Designing a minibinder against a bacterial cupin

Our target is a bacterial protein containing a cupin type-2 domain. The site is mostly a face of beta strands, with exposed hydrophobic side chains bordered by charged ones. Against it we have a 79-residue minibinder with three helices.

Target sequence: MGDTSVKKVESRHSPKGEMGQKYLASGVRLSMRLWEDEPPGEPAPATARDYETVGFVLKGRAELHLEGQVILLNPGDSWLVPRGSSHTYKVLETFSAVEATSPPAAVHGRDEGKDAGTKPPAKA

Starting binder sequence: GESVIERFARRGREFYEEAEERIERSGSSSSDEEEIELLLIAAAIAAIAEAMENGVDFSDVDEDVLERMEEEMERFMNS

Here is the predicted structure of the unmutated complex.
Amino acid sequence: MGDTSVKKVESRHSPKGEMGQKYLASGVRLSMRLWEDEPPGEPAPATARDYETVGFVLKGRAELHLEGQVILLNPGDSWLVPRGSSHTYKVLETFSAVEATSPPAAVHGRDEGKDAGTKPPAKA
Amino acid sequence: GESVIERFARRGREFYEEAEERIERSGSSSSDEEEIELLLIAAAIAAIAEAMENGVDFSDVDEDVLERMEEEMERFMNS
Repeated sequence: MGDTSVKKVESRHSPKGEMGQKYLASGVRLSMRLWEDEPPGEPAPATARDYETVGFVLKGRAELHLEGQVILLNPGDSWLVPRGSSHTYKVLETFSAVEATSPPAAVHGRDEGKDAGTKPPAKA
Repeated sequence: GESVIERFARRGREFYEEAEERIERSGSSSSDEEEIELLLIAAAIAAIAEAMENGVDFSDVDEDVLERMEEEMERFMNS
């Protein structure tokens, strides 16, 4: 295994952004994010990213608001956010899920995060 | 033996590594849109293993949910 594609990131030290996901390991082509028991709340403002996201629901419930549609996410569901699509989430019941992005969200300046204090996890 | 959640984390990591190797062997963009989606799913499942290592407790996740994740992975592998 030459260049490791996944590096360990301690989730308890990972920042949370306005959508609540924690950043996990990032490889050359992918990064991973975690929703860890995110409480119900108002959705962040909708945004569009220059990467595609796939997610998988472990517990709880959320709405994916995607291009004006509202899609309910329940345990066992998977979802896809196409690159460039306008989207946000509204957590309905304490929500846990895993995500992957391609290309990596954090490595390409997608968090616009010159400053550490405001990194949004879902946008990174 | 191995718990259900540990199996899913292990299988997801294996798929992720295999998918990355396939992409490296082809060298350039091939007809790999479906393979990239498979890699995304495998990476999402591998995130479970990383979260468990960091102390996240998944023991209350329904086994039916884990089985659905496994089915999605298999579907992509066969498409």

All structures and outcomes here are computed rather than measured, and each binding change reflects how a structure prediction model rates that variant's interface.

At the start, binder helix 2 lies across the strands, with its L40 nestled among target L30, E52, V54 and A100 through S102. The following loop meets target L58 and K59, and helix 3 reaches target F56 and P75. Every change is in the binder, and each candidate is built on and compared with the running best.

1. We begin with I to L at position 23, I to F at position 41 and E to D at position 71. Predicted binding is about the same. In helix 1, L23 keeps the contact with target R29, while in helix 2, F41 rests more fully on target V54. Position 71 stays off the interface. Other contacts disappear, including binder E53's salt bridge to target K8. We keep the starting design.

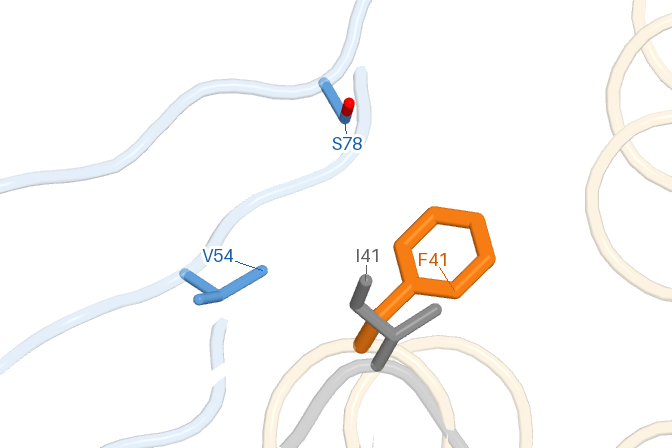
I to F at position 41 beside target V54 and S78, with the old side chain gray, the new one orange and target residues blue. These views use one predicted model apiece and draw its polar contacts as dashes; the description keeps to bonds found in a majority of the models.

2. Now take L to F at position 40 and E to Y at position 50, both in helix 2. Predicted binding is weaker, and the model cannot place the binder reliably. E50 only grazes the target, but L40 is closely surrounded, so a rigid ring may fit poorly there.

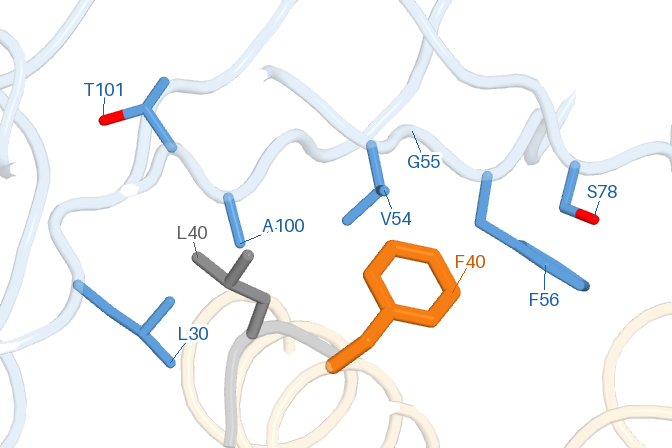
L to F at position 40, among target residues including L30, V54 and A100.

3. This candidate has D to E at position 60 and E to Q at position 72, and is expected to be a weaker binder. The loop's D60 forms a salt bridge with target K59, while E72 in helix 3 skims target F56 and S78. A longer acid might misalign that bridge, though the new pose is uncertain.

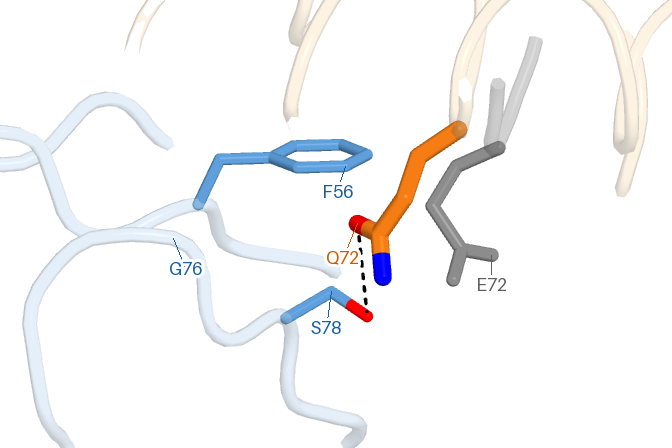
E to Q at position 72, near target F56, G76 and S78.

4. Changing A to L at position 43 and V to R at position 56 is predicted to impair binding. A43 in helix 2 lies just against target L30, M32 and A100, and the loop's V56 contacts target E36. Larger side chains may crowd these spots, but we have no dependable pose to check.

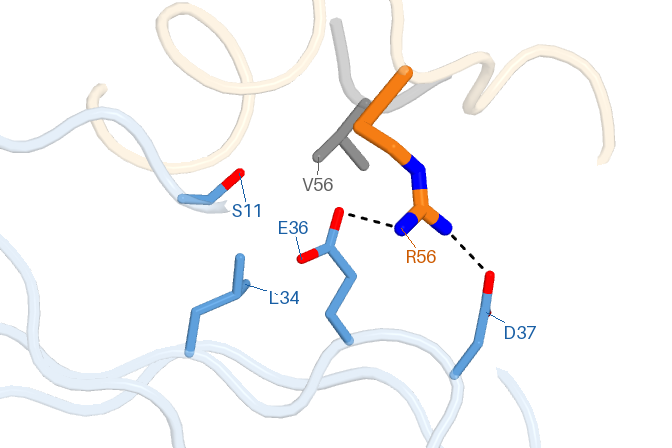
V to R at position 56, near target S11, L34, E36 and D37.

5. Next come S to G at position 28, I to F at position 41 and I to M at position 45. Predicted binding is stronger. Where I41 only brushes target V54, F41 spreads over target V54, F56 and S78, plausibly burying more hydrophobic surface. Neither the loop's G28 nor helix 2's M45 holds a steady contact. F41 also appears in the neutral candidate 1, so we cannot credit it alone. All three changes enter the running best.

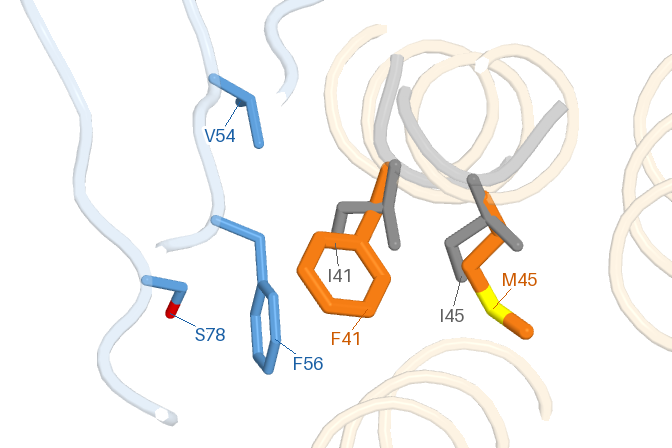
I to F at position 41 and I to M at position 45, with target V54, F56 and S78.

6. We combine E to L at position 20, E to I at position 37 and I to A at position 48. The set is predicted to be deleterious, and its placement is unresolved. E20 in helix 1 is off the interface. In helix 2, replacing E37 removes a like charge near target E52, but alanine probably cannot cover target L58 and V98 as I48 does.

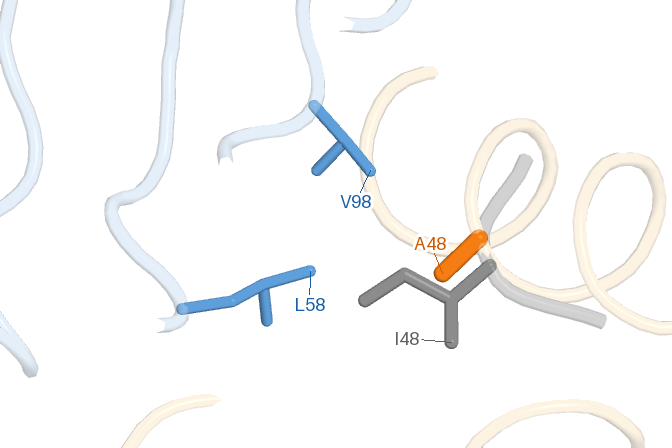
I to A at position 48, beside target L58 and V98.

7. With G to A at position 12 and V to T at position 65, predicted binding is much weaker. G12 in helix 1 has no lasting contact, whereas V65 in helix 3 sits against target F56, P75 and G76. Threonine's hydroxyl may be costly to bury there, although no trustworthy pose emerges.

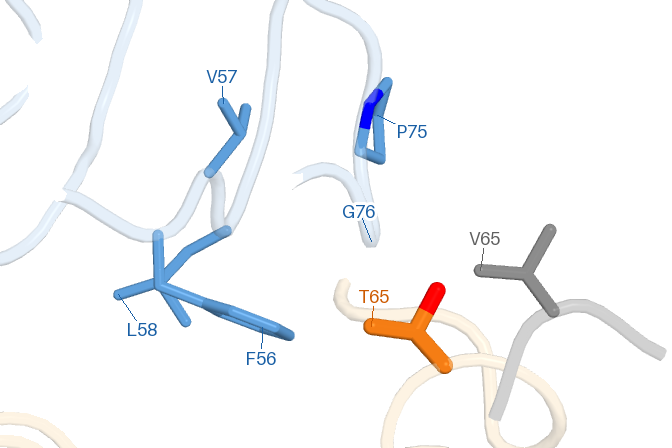
V to T at position 65, with target residues including F56, P75 and G76.

8. Consider Y to R at position 16, G to A at position 28 and E to A at position 37. Together they are predicted to impair binding, leaving the pose in doubt. Y16 lets helix 1 lean on target L30, and charged arginine may be a poor substitute for that ring. Again, removing the acid near target E52 does not rescue the combination.

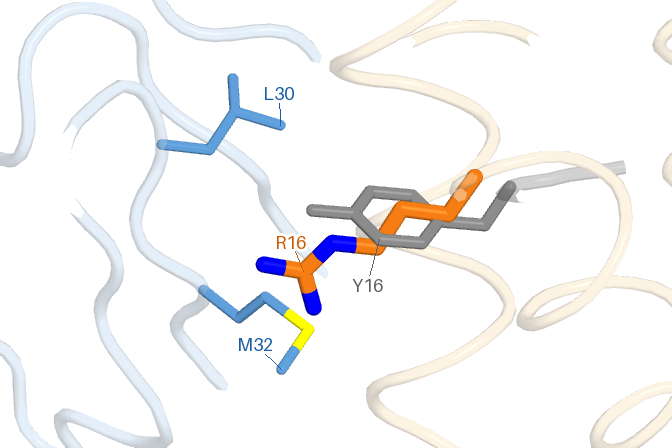
Y to R at position 16, near target L30 and M32.

9. Within helix 2, we change I to R at position 36, A to F at position 47 and I to Q at position 48. This is expected to be a far weaker binder, with no reliable placement. I36 only skims target S102, but A47 and I48 cover target M32, L58 and V98 between them. Added bulk and polarity could both disturb that hydrophobic patch.

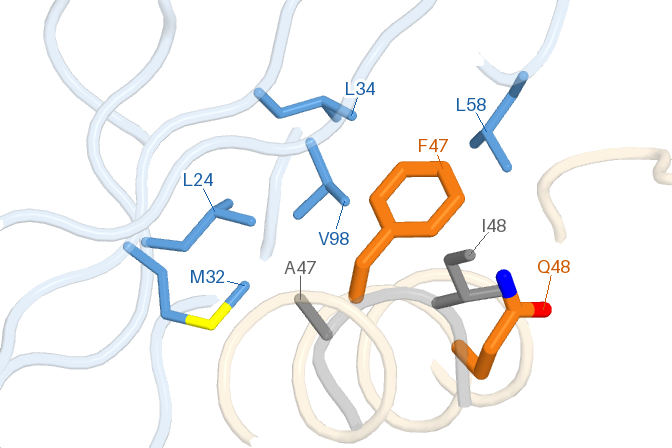
A to F at position 47 and I to Q at position 48, with target residues including M32, L58 and V98.

10. The pair R to E at position 25 and D to E at position 64 is predicted to be neutral. These residues, in helices 1 and 3, make no steady target contact before or after. Candidate 5 remains the running best.

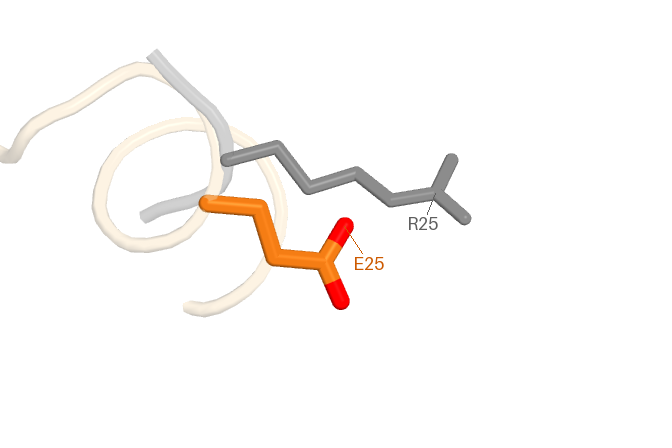
R to E at position 25, with no target residue close enough to draw.

11. Here we have F to M at position 41, A to Q at position 47 and R to P at position 68. Predicted binding is much stronger. M41 retains target V54 and F56 but gives up S78. Q47 keeps target M32 and V98, adds M19, and hydrogen-bonds to the backbone of target R33 and E99. In helix 3, P68 loses arginine's faint contact with target P75 and G76. The binder also shifts, bringing its F8 and L66 onto target F56. Any of the changes might be responsible, and we carry all three forward.

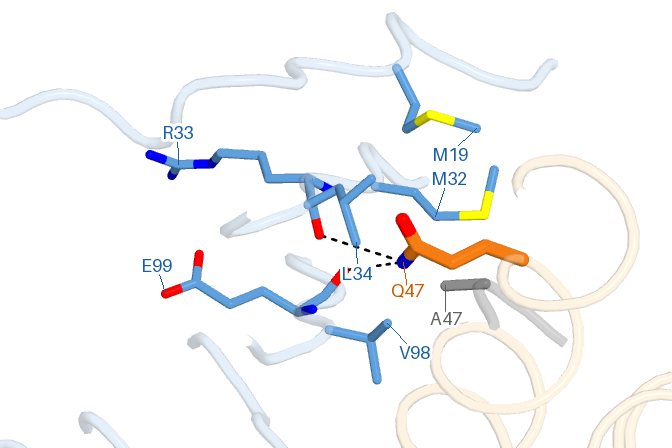
A to Q at position 47, with the old binder laid onto the new pose near target M19, M32, R33, V98 and E99.

12. Now we change M to F at position 41 and Q to A at position 47. These reversions are predicted to improve binding, and give us a new running best. The glutamine's hydrogen bonds vanish and F41 contacts just target V54, but another shift brings binder E37, M45 and E50 onto target L80, F56 and M32, respectively. Notice that only P68 separates this candidate from candidate 5, which isolates proline as the source of that large predicted gain. Its own contacts cannot explain this. Perhaps it bends helix 3 and lets the binder settle differently.

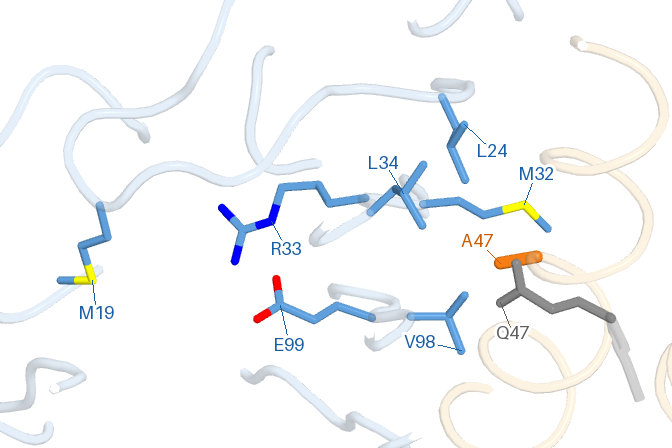
Q to A at position 47, with target residues including M32, R33, V98 and E99.

13. Changing N to T at position 54 and V to R at position 56 is predicted to be strongly deleterious. At the end of helix 2, N54 contacts target K8 and hydrogen-bonds to the backbone of target V9, and T54 does neither. R56 gains a salt bridge with target E36 but approaches the positive target K22. The lost bond and the repulsion may outweigh the new bridge.

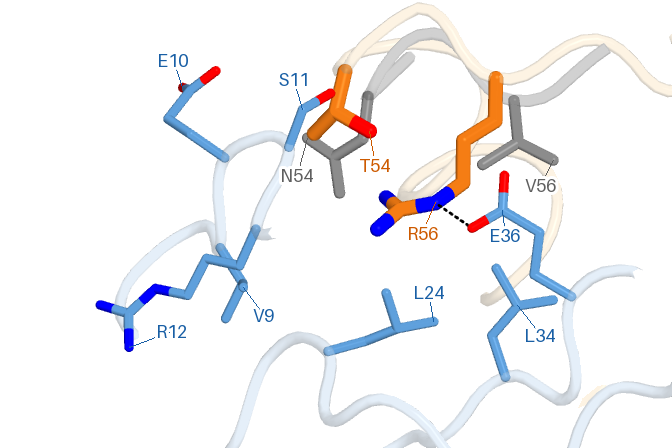
V to R at position 56 and N to T at position 54, with target residues including V9, L34 and E36.

14. With S to D at position 31 and D to S at position 57, predicted binding is essentially unchanged. Both loop positions stay off the interface, and we keep the running best.

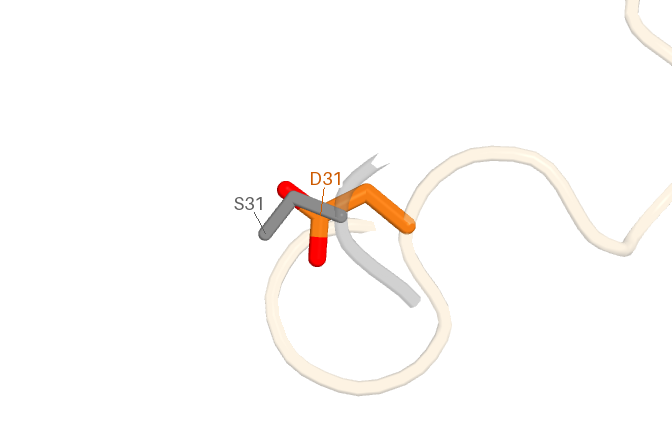
S to D at position 31, with no target residue within drawing range.

15. This candidate carries D to S at position 57, V to T at position 65 and E to M at position 70. It is expected to be a much weaker binder, and its pose is uncertain. Of the original residues, only V65 steadily touches the target, at P75. T65 is the natural suspect, since candidate 7 shares it, but neither candidate isolates it.

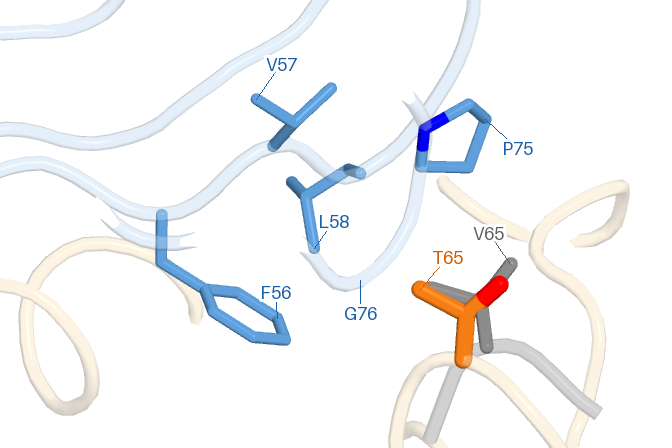
V to T at position 65, near target F56, L58 and P75.

16. Together, E to H at position 37 and A to Y at position 47 are predicted to impair binding severely. H37 replaces the like-charge pairing with a hydrogen bond to target E52. However, Y47 keeps target M32 while losing V98, and the binder shifts, pulling its A51 off target L24 and L34. The large ring may be wedging helix 2 away.

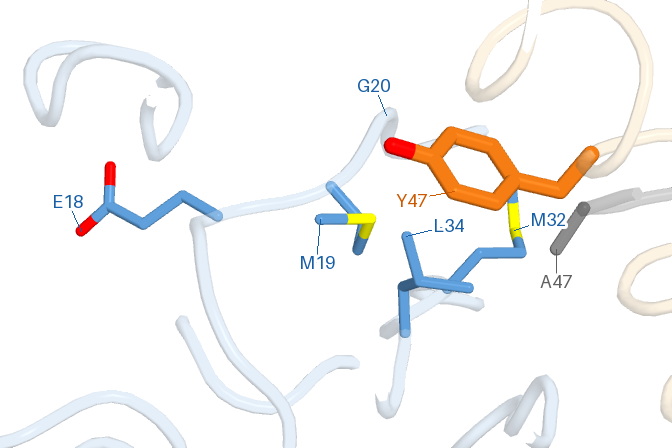
A to Y at position 47, with the old binder laid onto the new pose near target M19, M32 and L34.

17. We turn to E to N at position 37 and L to V at position 66, which are predicted to be neutral. N37 removes the like charge near target E52 but loosens the contact with target L80, possibly an even trade. In helix 3, V66 grazes target L58 much as leucine does. The running best stands.

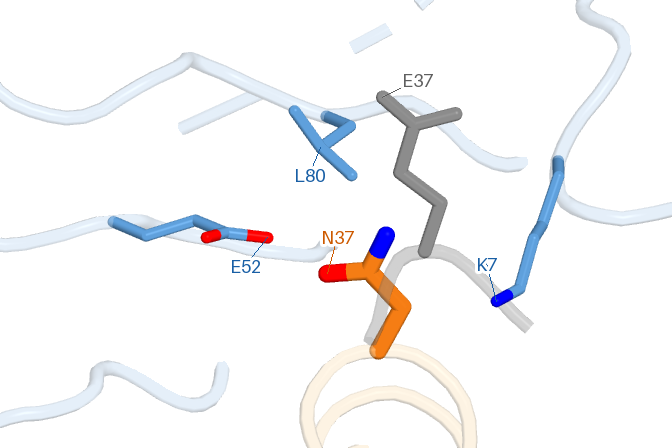
E to N at position 37, near target K7, E52 and L80.

The best design overall is candidate 12, with a confidently modelled interface and much stronger predicted binding than the start. It differs from the start by G28, F41, M45 and P68.

Final binder sequence: GESVIERFARRGREFYEEAEERIERSGGSSSDEEEIELLLFAAAMAAIAEAMENGVDFSDVDEDVLEPMEEEMERFMNS

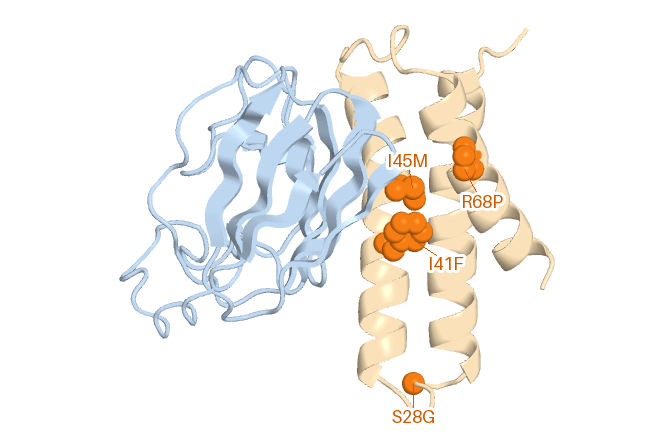
The final complex, with the target pale blue, the binder pale orange and side chains that differ from the start as orange spheres.

So what does this target want? The predictions favor a hydrophobic helix across its strands, with binder L40, F41, M45 and I48 providing coverage and a small alanine at position 47, where glutamine is also tolerated. Around that core, they favor keeping binder Y16 on target L30, N54 bonded to the target backbone, D60 paired with target K59, and valines at positions 56 and 65. Proline at position 68 is the one isolated predicted gain, apparently acting indirectly.

The warnings all come from combined changes, so they are less certain. The predictions argue against aromatic rings at binder positions 40 and 47, a small or polar residue at 48, arginine at 56 and threonine at 65. They also suggest that a new hydrogen bond or salt bridge is not worth disturbing the hydrophobic fit.